Mutations in a minibinder against a DUF2007 domain-containing protein

The target is a DUF2007 domain-containing protein from Hyphomicrobiales.

Target sequence: MANFETILEHQDPSVLRVIVVALRAHGFHPEDEGLAGVLGTPGLIPPKGRGIVVPSVEAADARLLANALLEEMMRQD

Starting minibinder: HRPNLEFDFERLPDNSLILPLRFARGSPELAELLRRRSGSVRVEGGAIYAGAHVPARNPADADRIEREMREAKAAVEEILRRN

All structures and binding changes described here are computed predictions, not observations.

The first design mutates the binder with Arg22Asn and Val54Phe, and the bottom line is that predicted binding is essentially unaffected. On strand 4, Phe54 keeps valine's contact with target Ala25 and extends to target Arg24. Position 22 only grazes target Glu72 with either side chain. Helix 2 gains some contacts and sheds others, and the starting design remains the running best.

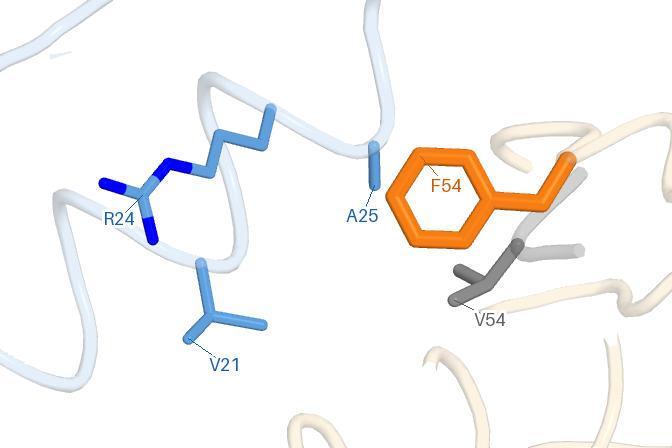
Val54Phe beside target Val21, Arg24 and Ala25, with the old side chain gray, the new one orange and target residues blue. Throughout, dashed lines are the polar contacts of just the one model drawn; some don't hold up in repeat predictions, and the text doesn't count them.

The Phe23His and Leu33Arg mutant is expected to bind far less avidly than the running best, and it cannot be placed reliably on the target. Phe23, on strand 2, normally lies against target Leu65, Ala68, Leu69 and Glu72, while Leu33, on helix 1, covers target Asp61, Leu64 and Leu65. This largely nonpolar helical face probably offers little compensation for stripping water from histidine or arginine.

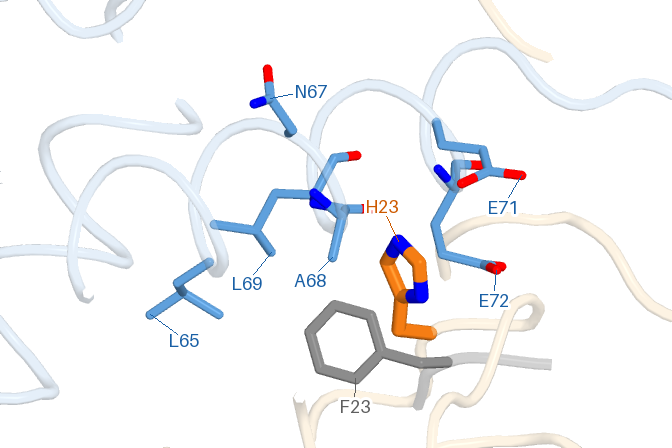
Phe23His near target Leu65, Ala68, Leu69 and Glu72.

For Pro3Arg with Met69Leu, computed binding is about steady. Binder position 3, in a loop, has no lasting target contact before or after. On helix 2, Leu69 keeps methionine's contact with target Val21 but no longer reaches target Val18, a loss that appears tolerable. Neither mutation is kept.

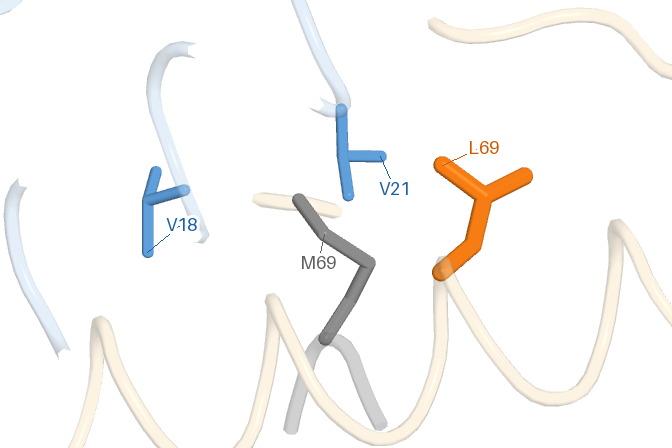
Met69Leu with target Val18 and Val21.

Swapped into the running best, Leu19Val and Val76Trp leave predicted binding much as it was. On strand 2, the shorter Val19 meets target Ala25 instead of Ala22. On helix 2, Trp76 retains target Met73 but gives up Val15. Binder Glu68 gains a salt bridge to target Arg24 as other helix 2 contacts lapse, so gains and losses may cancel. The running best stands.

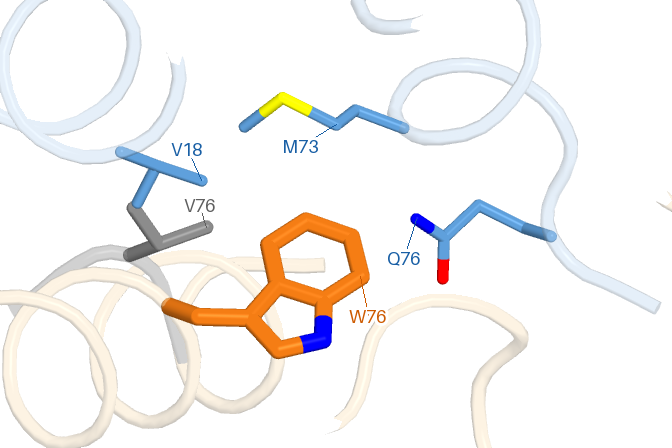
Val76Trp with target Val18, Met73 and Gln76.

The bottom line on Phe23Ser with Leu33Ser is much poorer predicted binding, with no dependable bound arrangement. Serine is too small and polar to reproduce the original packing around target Leu65. Both large and small polar replacements have now fared badly, suggesting that at least one of these binder positions needs a substantial hydrophobic side chain.

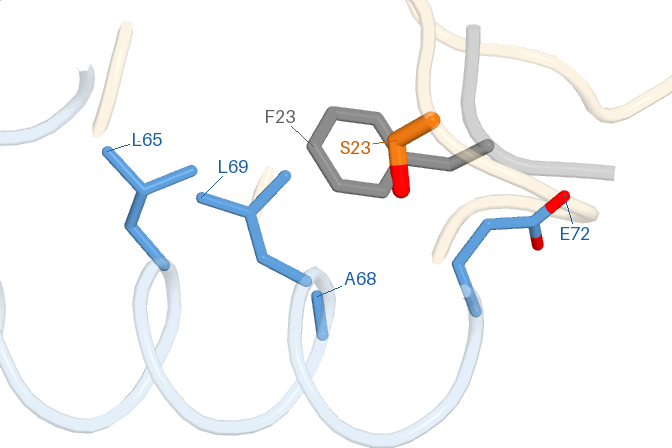
Phe23Ser facing target Leu65, Ala68, Leu69 and Glu72.

The Leu33Pro and Leu34Asn mutant is predicted to bind far less avidly than the running best, and its placement is uncertain. Proline replaces the leucine covering target Asp61, Leu64 and Leu65 and, lacking a backbone amide hydrogen, may distort helix 1. Leu34 only brushes target His26 and Leu65, but a polar asparagine there could also unsettle the binder's own packing.

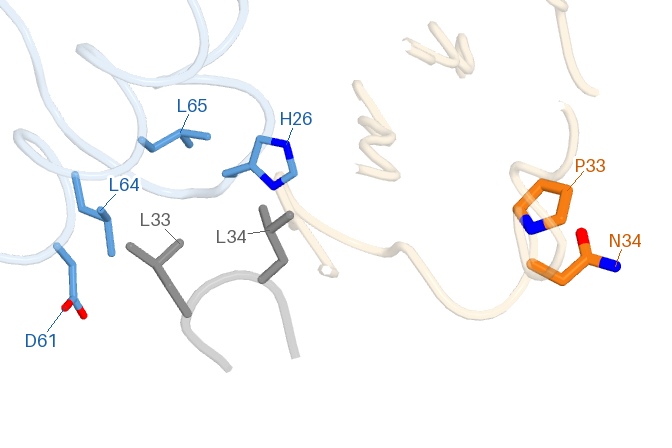
Leu33Pro and Leu34Asn near target His26, Asp61, Leu64 and Leu65.

For Arg25Lys with Ala75Phe, predicted binding is much higher. On helix 2, Ala75 scarcely reaches target Ser14, whereas Phe75 rests against target Pro13, Ser14 and Arg17. An aromatic ring suits the surfaces of proline and arginine, making this a plausible source of the gain, although the mutations are not tested separately. Lys25, in a loop, stays positive and only skims target Glu72 and Arg75.

Elsewhere, binder Pro3 meets target Met74, and binder Asn4 forms a hydrogen bond between its backbone and that of target Met73. Some packing is lost, including that of binder Leu21 on target His26. This design becomes the running best, and both mutations carry forward.

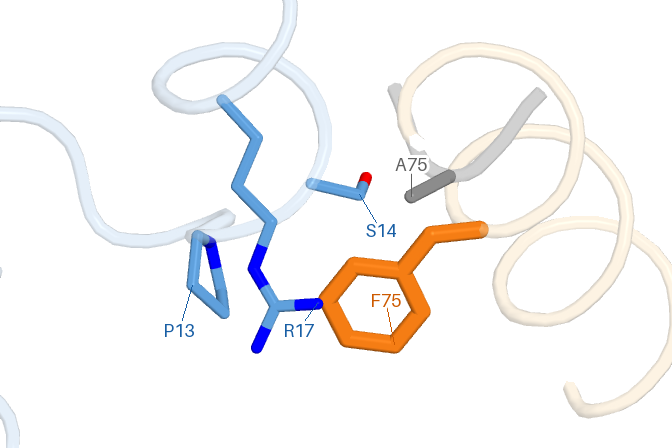
Ala75Phe with target Pro13, Ser14 and Arg17.

Introduced into the new running best, Arg2Pro and Phe7Met severely impair modelled binding. On strand 1, Phe7 touches target Val18 and Met73, while Met7 keeps only Val18. Pro2 loses arginine's faint contact with target Met73, and the neighboring binder residues Pro3 and Asn4 lose their packing. A stiffened loop, the missing ring or their combination could be responsible.

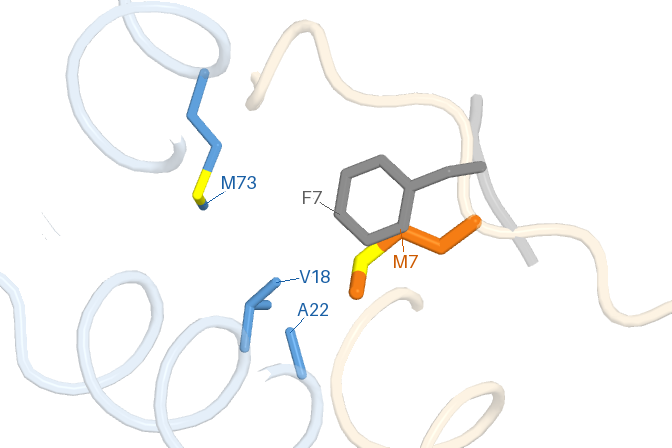
Phe7Met with target Val18, Ala22 and Met73.

The predicted result of Phe9Val with Arg22His is much poorer binding. In the running best, Phe9 extends from strand 1 to target Val21 and Ala25, whereas valine makes no sustained contact. His22 loses only a glancing touch on target Glu72. Uncovering the nonpolar patch seems the likelier cause, though binder Asn4 also loses its hydrogen bond to target Met73.

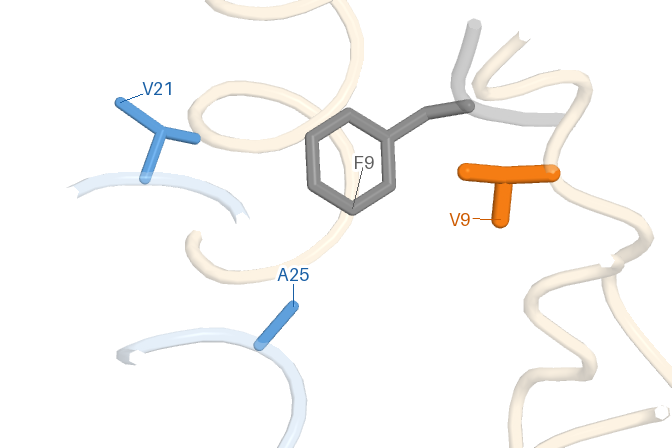
Phe9Val opposite target Val21 and Ala25.

The Leu30Trp and Ile79Arg mutant is expected to bind far less avidly than the running best, and no trustworthy complex emerges. Leu30, on helix 1, fits against target Leu65 and Ala68, where tryptophan may be too bulky. Arg79 puts a charge on helix 2 where isoleucine lightly touches target Asp12 and Ser14. Either mutation could contribute.

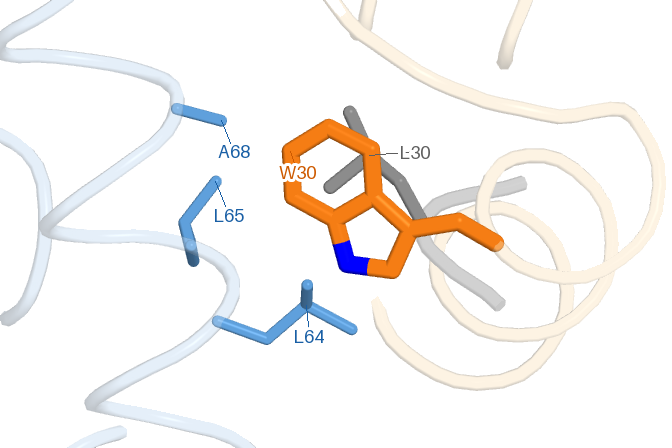
Leu30Trp near target Leu64, Leu65 and Ala68.

For Phe9Met with Leu19Phe, computed binding is much lower. Phe19 adds target Ala25 and His26 to leucine's contact with Ala22, but Met9 fails to hold target Val21 and Ala25. Binder Asn4 also moves from target Met73 to Glu72 and Arg75. Both replacements of Phe9 accompany large losses, suggesting that its broad, rigid ring supplies something hydrophobicity alone does not.

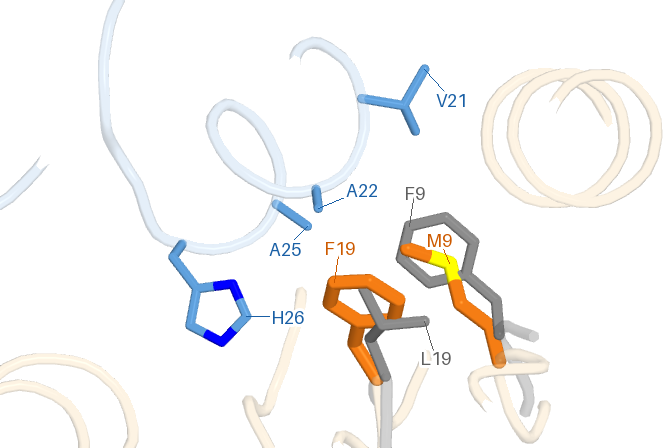
Leu19Phe and Phe9Met with target Val21, Ala22, Ala25 and His26.

Swapped into the running best, Leu34Gln and Ser38His sharply impair predicted binding and leave the binder's position in doubt. Both original helix 1 residues only graze target His26, with Leu34 also near target Leu65, so direct contacts do not explain so large a loss. Added polarity at 34 or bulk at 38 might disturb how the helix sits.

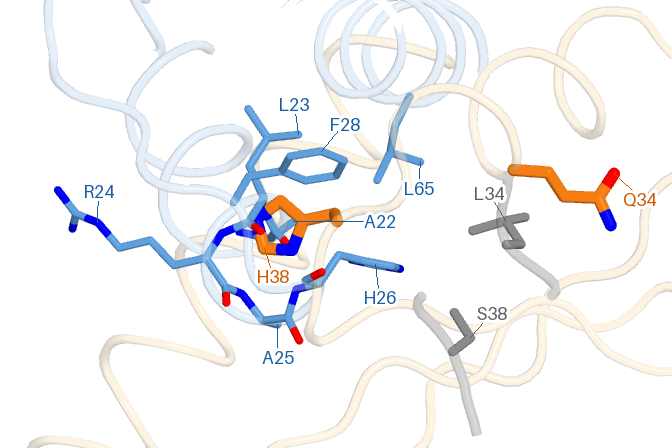
Leu34Gln and Ser38His near target Ala25, His26, Phe28 and Leu65.

The bottom line on Phe7Leu with Phe23Tyr is much poorer predicted binding, without a reliable bound structure. Leu7 removes the ring that touches target Val18 and Met73. Tyr23 keeps its ring but adds a hydroxyl, which may be costly to bury near target Leu65, Ala68 and Leu69. The two effects cannot be separated.

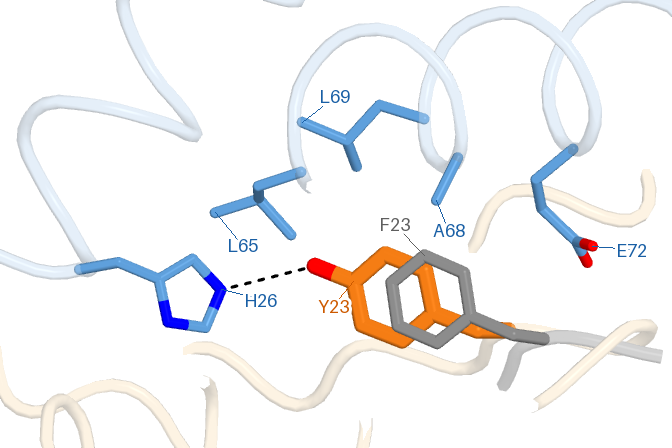
Phe23Tyr with target His26, Leu65, Ala68, Leu69 and Glu72.

The Lys25Glu and Ile79Leu mutant is expected to bind less avidly than the running best. Glu25 forms no salt bridge with target Arg75 and loses lysine's slight contact with target Glu72. Leu79 settles against target Ser14, which isoleucine only skims. These contacts do not clearly explain the decline, though Glu25 may be repelled by target Glu72.

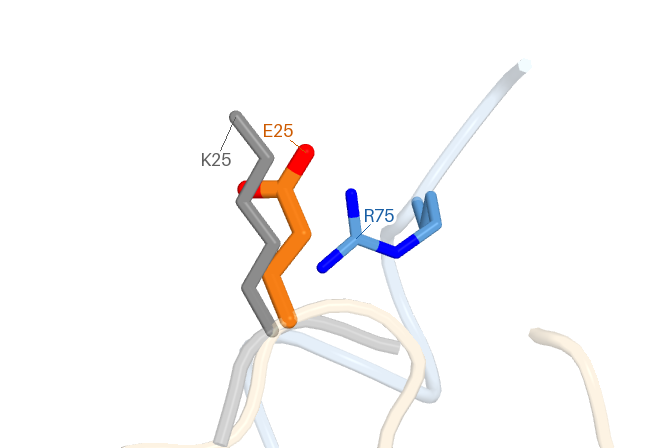
Lys25Glu beside target Arg75.

For Phe7Met with Pro20Lys, predicted binding is much higher. Met7 merely brushes target Val18 and Ala22, in place of phenylalanine's packing against Val18 and Met73, and binder position 20 has no lasting target contact with either residue. Binder Asn4 trades target Met73 for hydrogen bonds to the backbone of target Glu72 and Arg75.

The mutated residues' own contacts do not account for the gain. Replacing proline restores a backbone amide hydrogen and may let strand 2 sit more favorably. Because Phe7Met fares badly alongside Arg2Pro, the partner mutation appears to matter, and methionine cannot be called beneficial in itself. Both mutations are carried into the new running best.

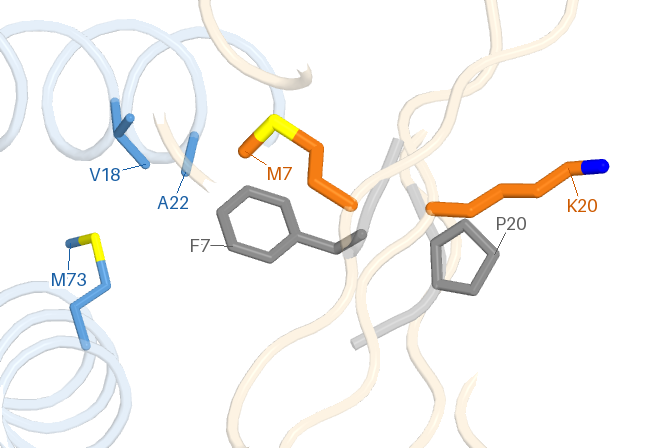
Phe7Met and Pro20Lys with target Val18, Ala22 and Met73.

Placed in this running best, Leu19Phe and Lys25Arg do not appreciably alter modelled binding, and neither is kept. Phe19 adds target His26 to the existing contacts with Ala22 and Ala25. Arg25, like lysine, lies against the similarly charged target Arg75, but binder residues 24 and 25 lose their backbone hydrogen bonds to target Glu72. Tolerance of Phe19 here points toward Phe9Met as the problem in their earlier pairing, although the background differs.

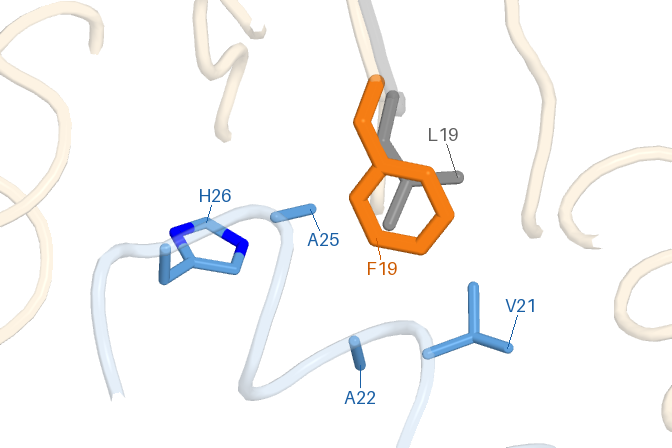
Leu19Phe with target Val21, Ala22, Ala25 and His26.

The predicted result of Phe75Asp with Asn83Gln is essentially unaffected binding. Asp75 still touches target Ser14 and replaces the ring's packing against target Arg17 with a salt bridge. At the binder's C terminus, Gln83 preserves asparagine's hydrogen bond to the backbone of target Met73. Charge pairing can apparently stand in for aromatic packing here, but the running best is unchanged.

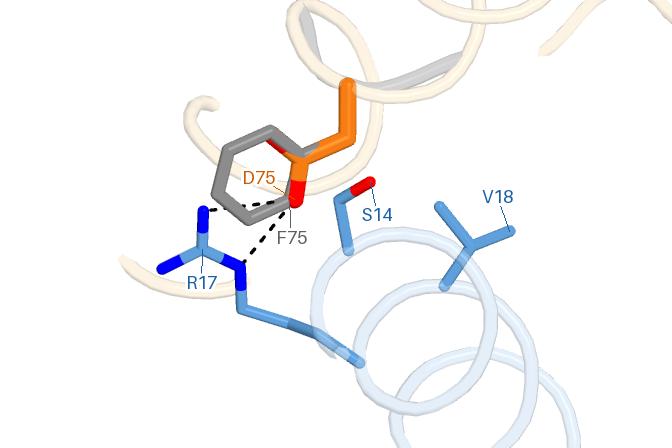
Phe75Asp with target Ser14, Arg17 and Val18.

The Leu5Ala and Met7Asp mutant is expected to bind far less avidly than the running best. Ala5 loses leucine's hold on target Leu69 and Met73, and Asp7 loses methionine's light contact with target Val18 and Ala22. The binder shifts, and its Asn4 gives up the hydrogen bonds to the target backbone. Shortening one strand 1 side chain and charging another probably leaves the strand ill matched to this nonpolar surface.

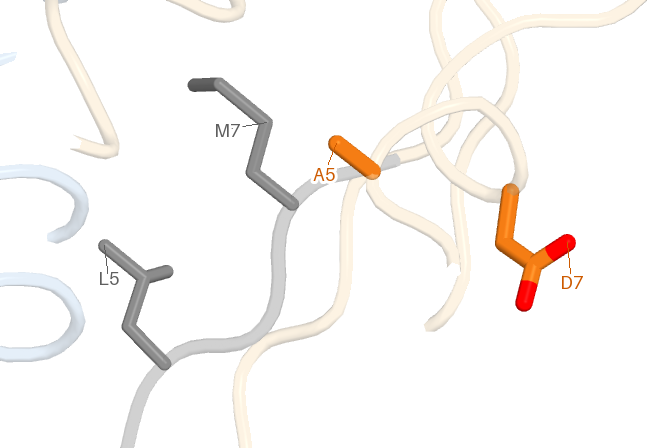
Leu5Ala and Met7Asp on the binder.

For Ala52Leu with Glu68Tyr, computed binding is lower. On strand 4, Ala52 sits against target Ala25 and His26, while leucine retains only His26. On helix 2, Tyr68 grazes target Val21 just as glutamate does. Binder Glu71 gains a salt bridge to target Arg17, but binder Leu21 and Phe23 lose contact with target Leu69 and Leu65, respectively. The larger residue at 52 may wedge the surfaces apart.

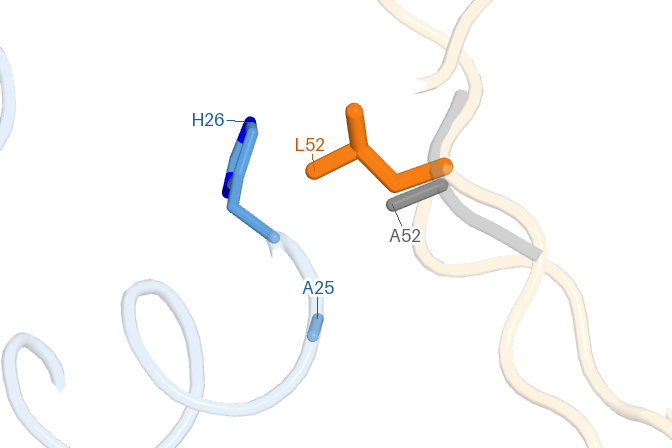
Ala52Leu beside target Ala25 and His26.

The best design overall carries Phe7Met, Pro20Lys, Arg25Lys and Ala75Phe. It is predicted to bind far better than the starting minibinder, with a confidently modelled interface.

Final sequence: HRPNLEMDFERLPDNSLILKLRFAKGSPELAELLRRRSGSVRVEGGAIYAGAHVPARNPADADRIEREMREAKAFVEEILRRN

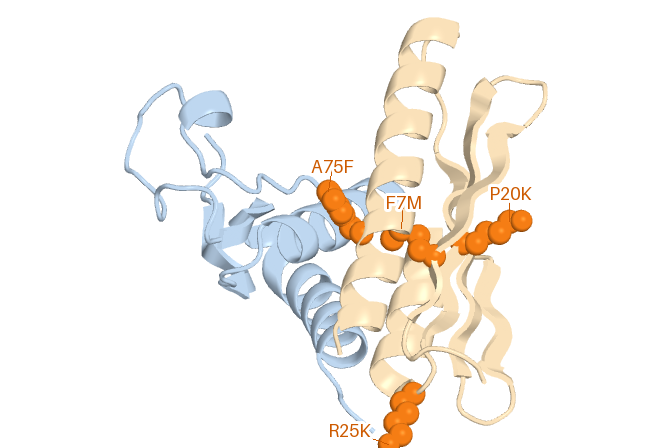
The final complex, with the target pale blue, the binder pale orange and the side chains that differ from the start as orange spheres.

The predictions favor a binder that covers the target's nonpolar helical surfaces with well-fitted hydrophobic side chains. Binder Leu21, Phe23, Leu30 and Leu33 cover the face formed by target Leu64, Leu65, Ala68 and Leu69, and binder Leu5 extends the coverage to target Met73. Binder positions 19 and 54, near target Ala22 and Ala25, tolerate hydrophobic residues of different sizes, whereas position 52 seems best kept small. Phe9 and Leu34 appear worth retaining in the binder, although Phe9 is not among the final model's main contacts.

Around this core, the favored design pairs binder Arg36 and Arg82 with target Asp61 and Asp12, and binder Asn4, Arg37 and Asn83 hydrogen-bond to the target backbone. Binder position 75 seems to need a side chain that engages target Ser14 and Arg17, whether aromatic or acidic, and position 25 accepts lysine or arginine. Since the mutations come in pairs, individual assignments remain inferences. The predictions weigh against polar substitutions in the hydrophobic core, a shortened or charged contact face on strand 1, extra bulk at binder positions 30 and 52, an acid at 25, and proline at 2, 20 or 33.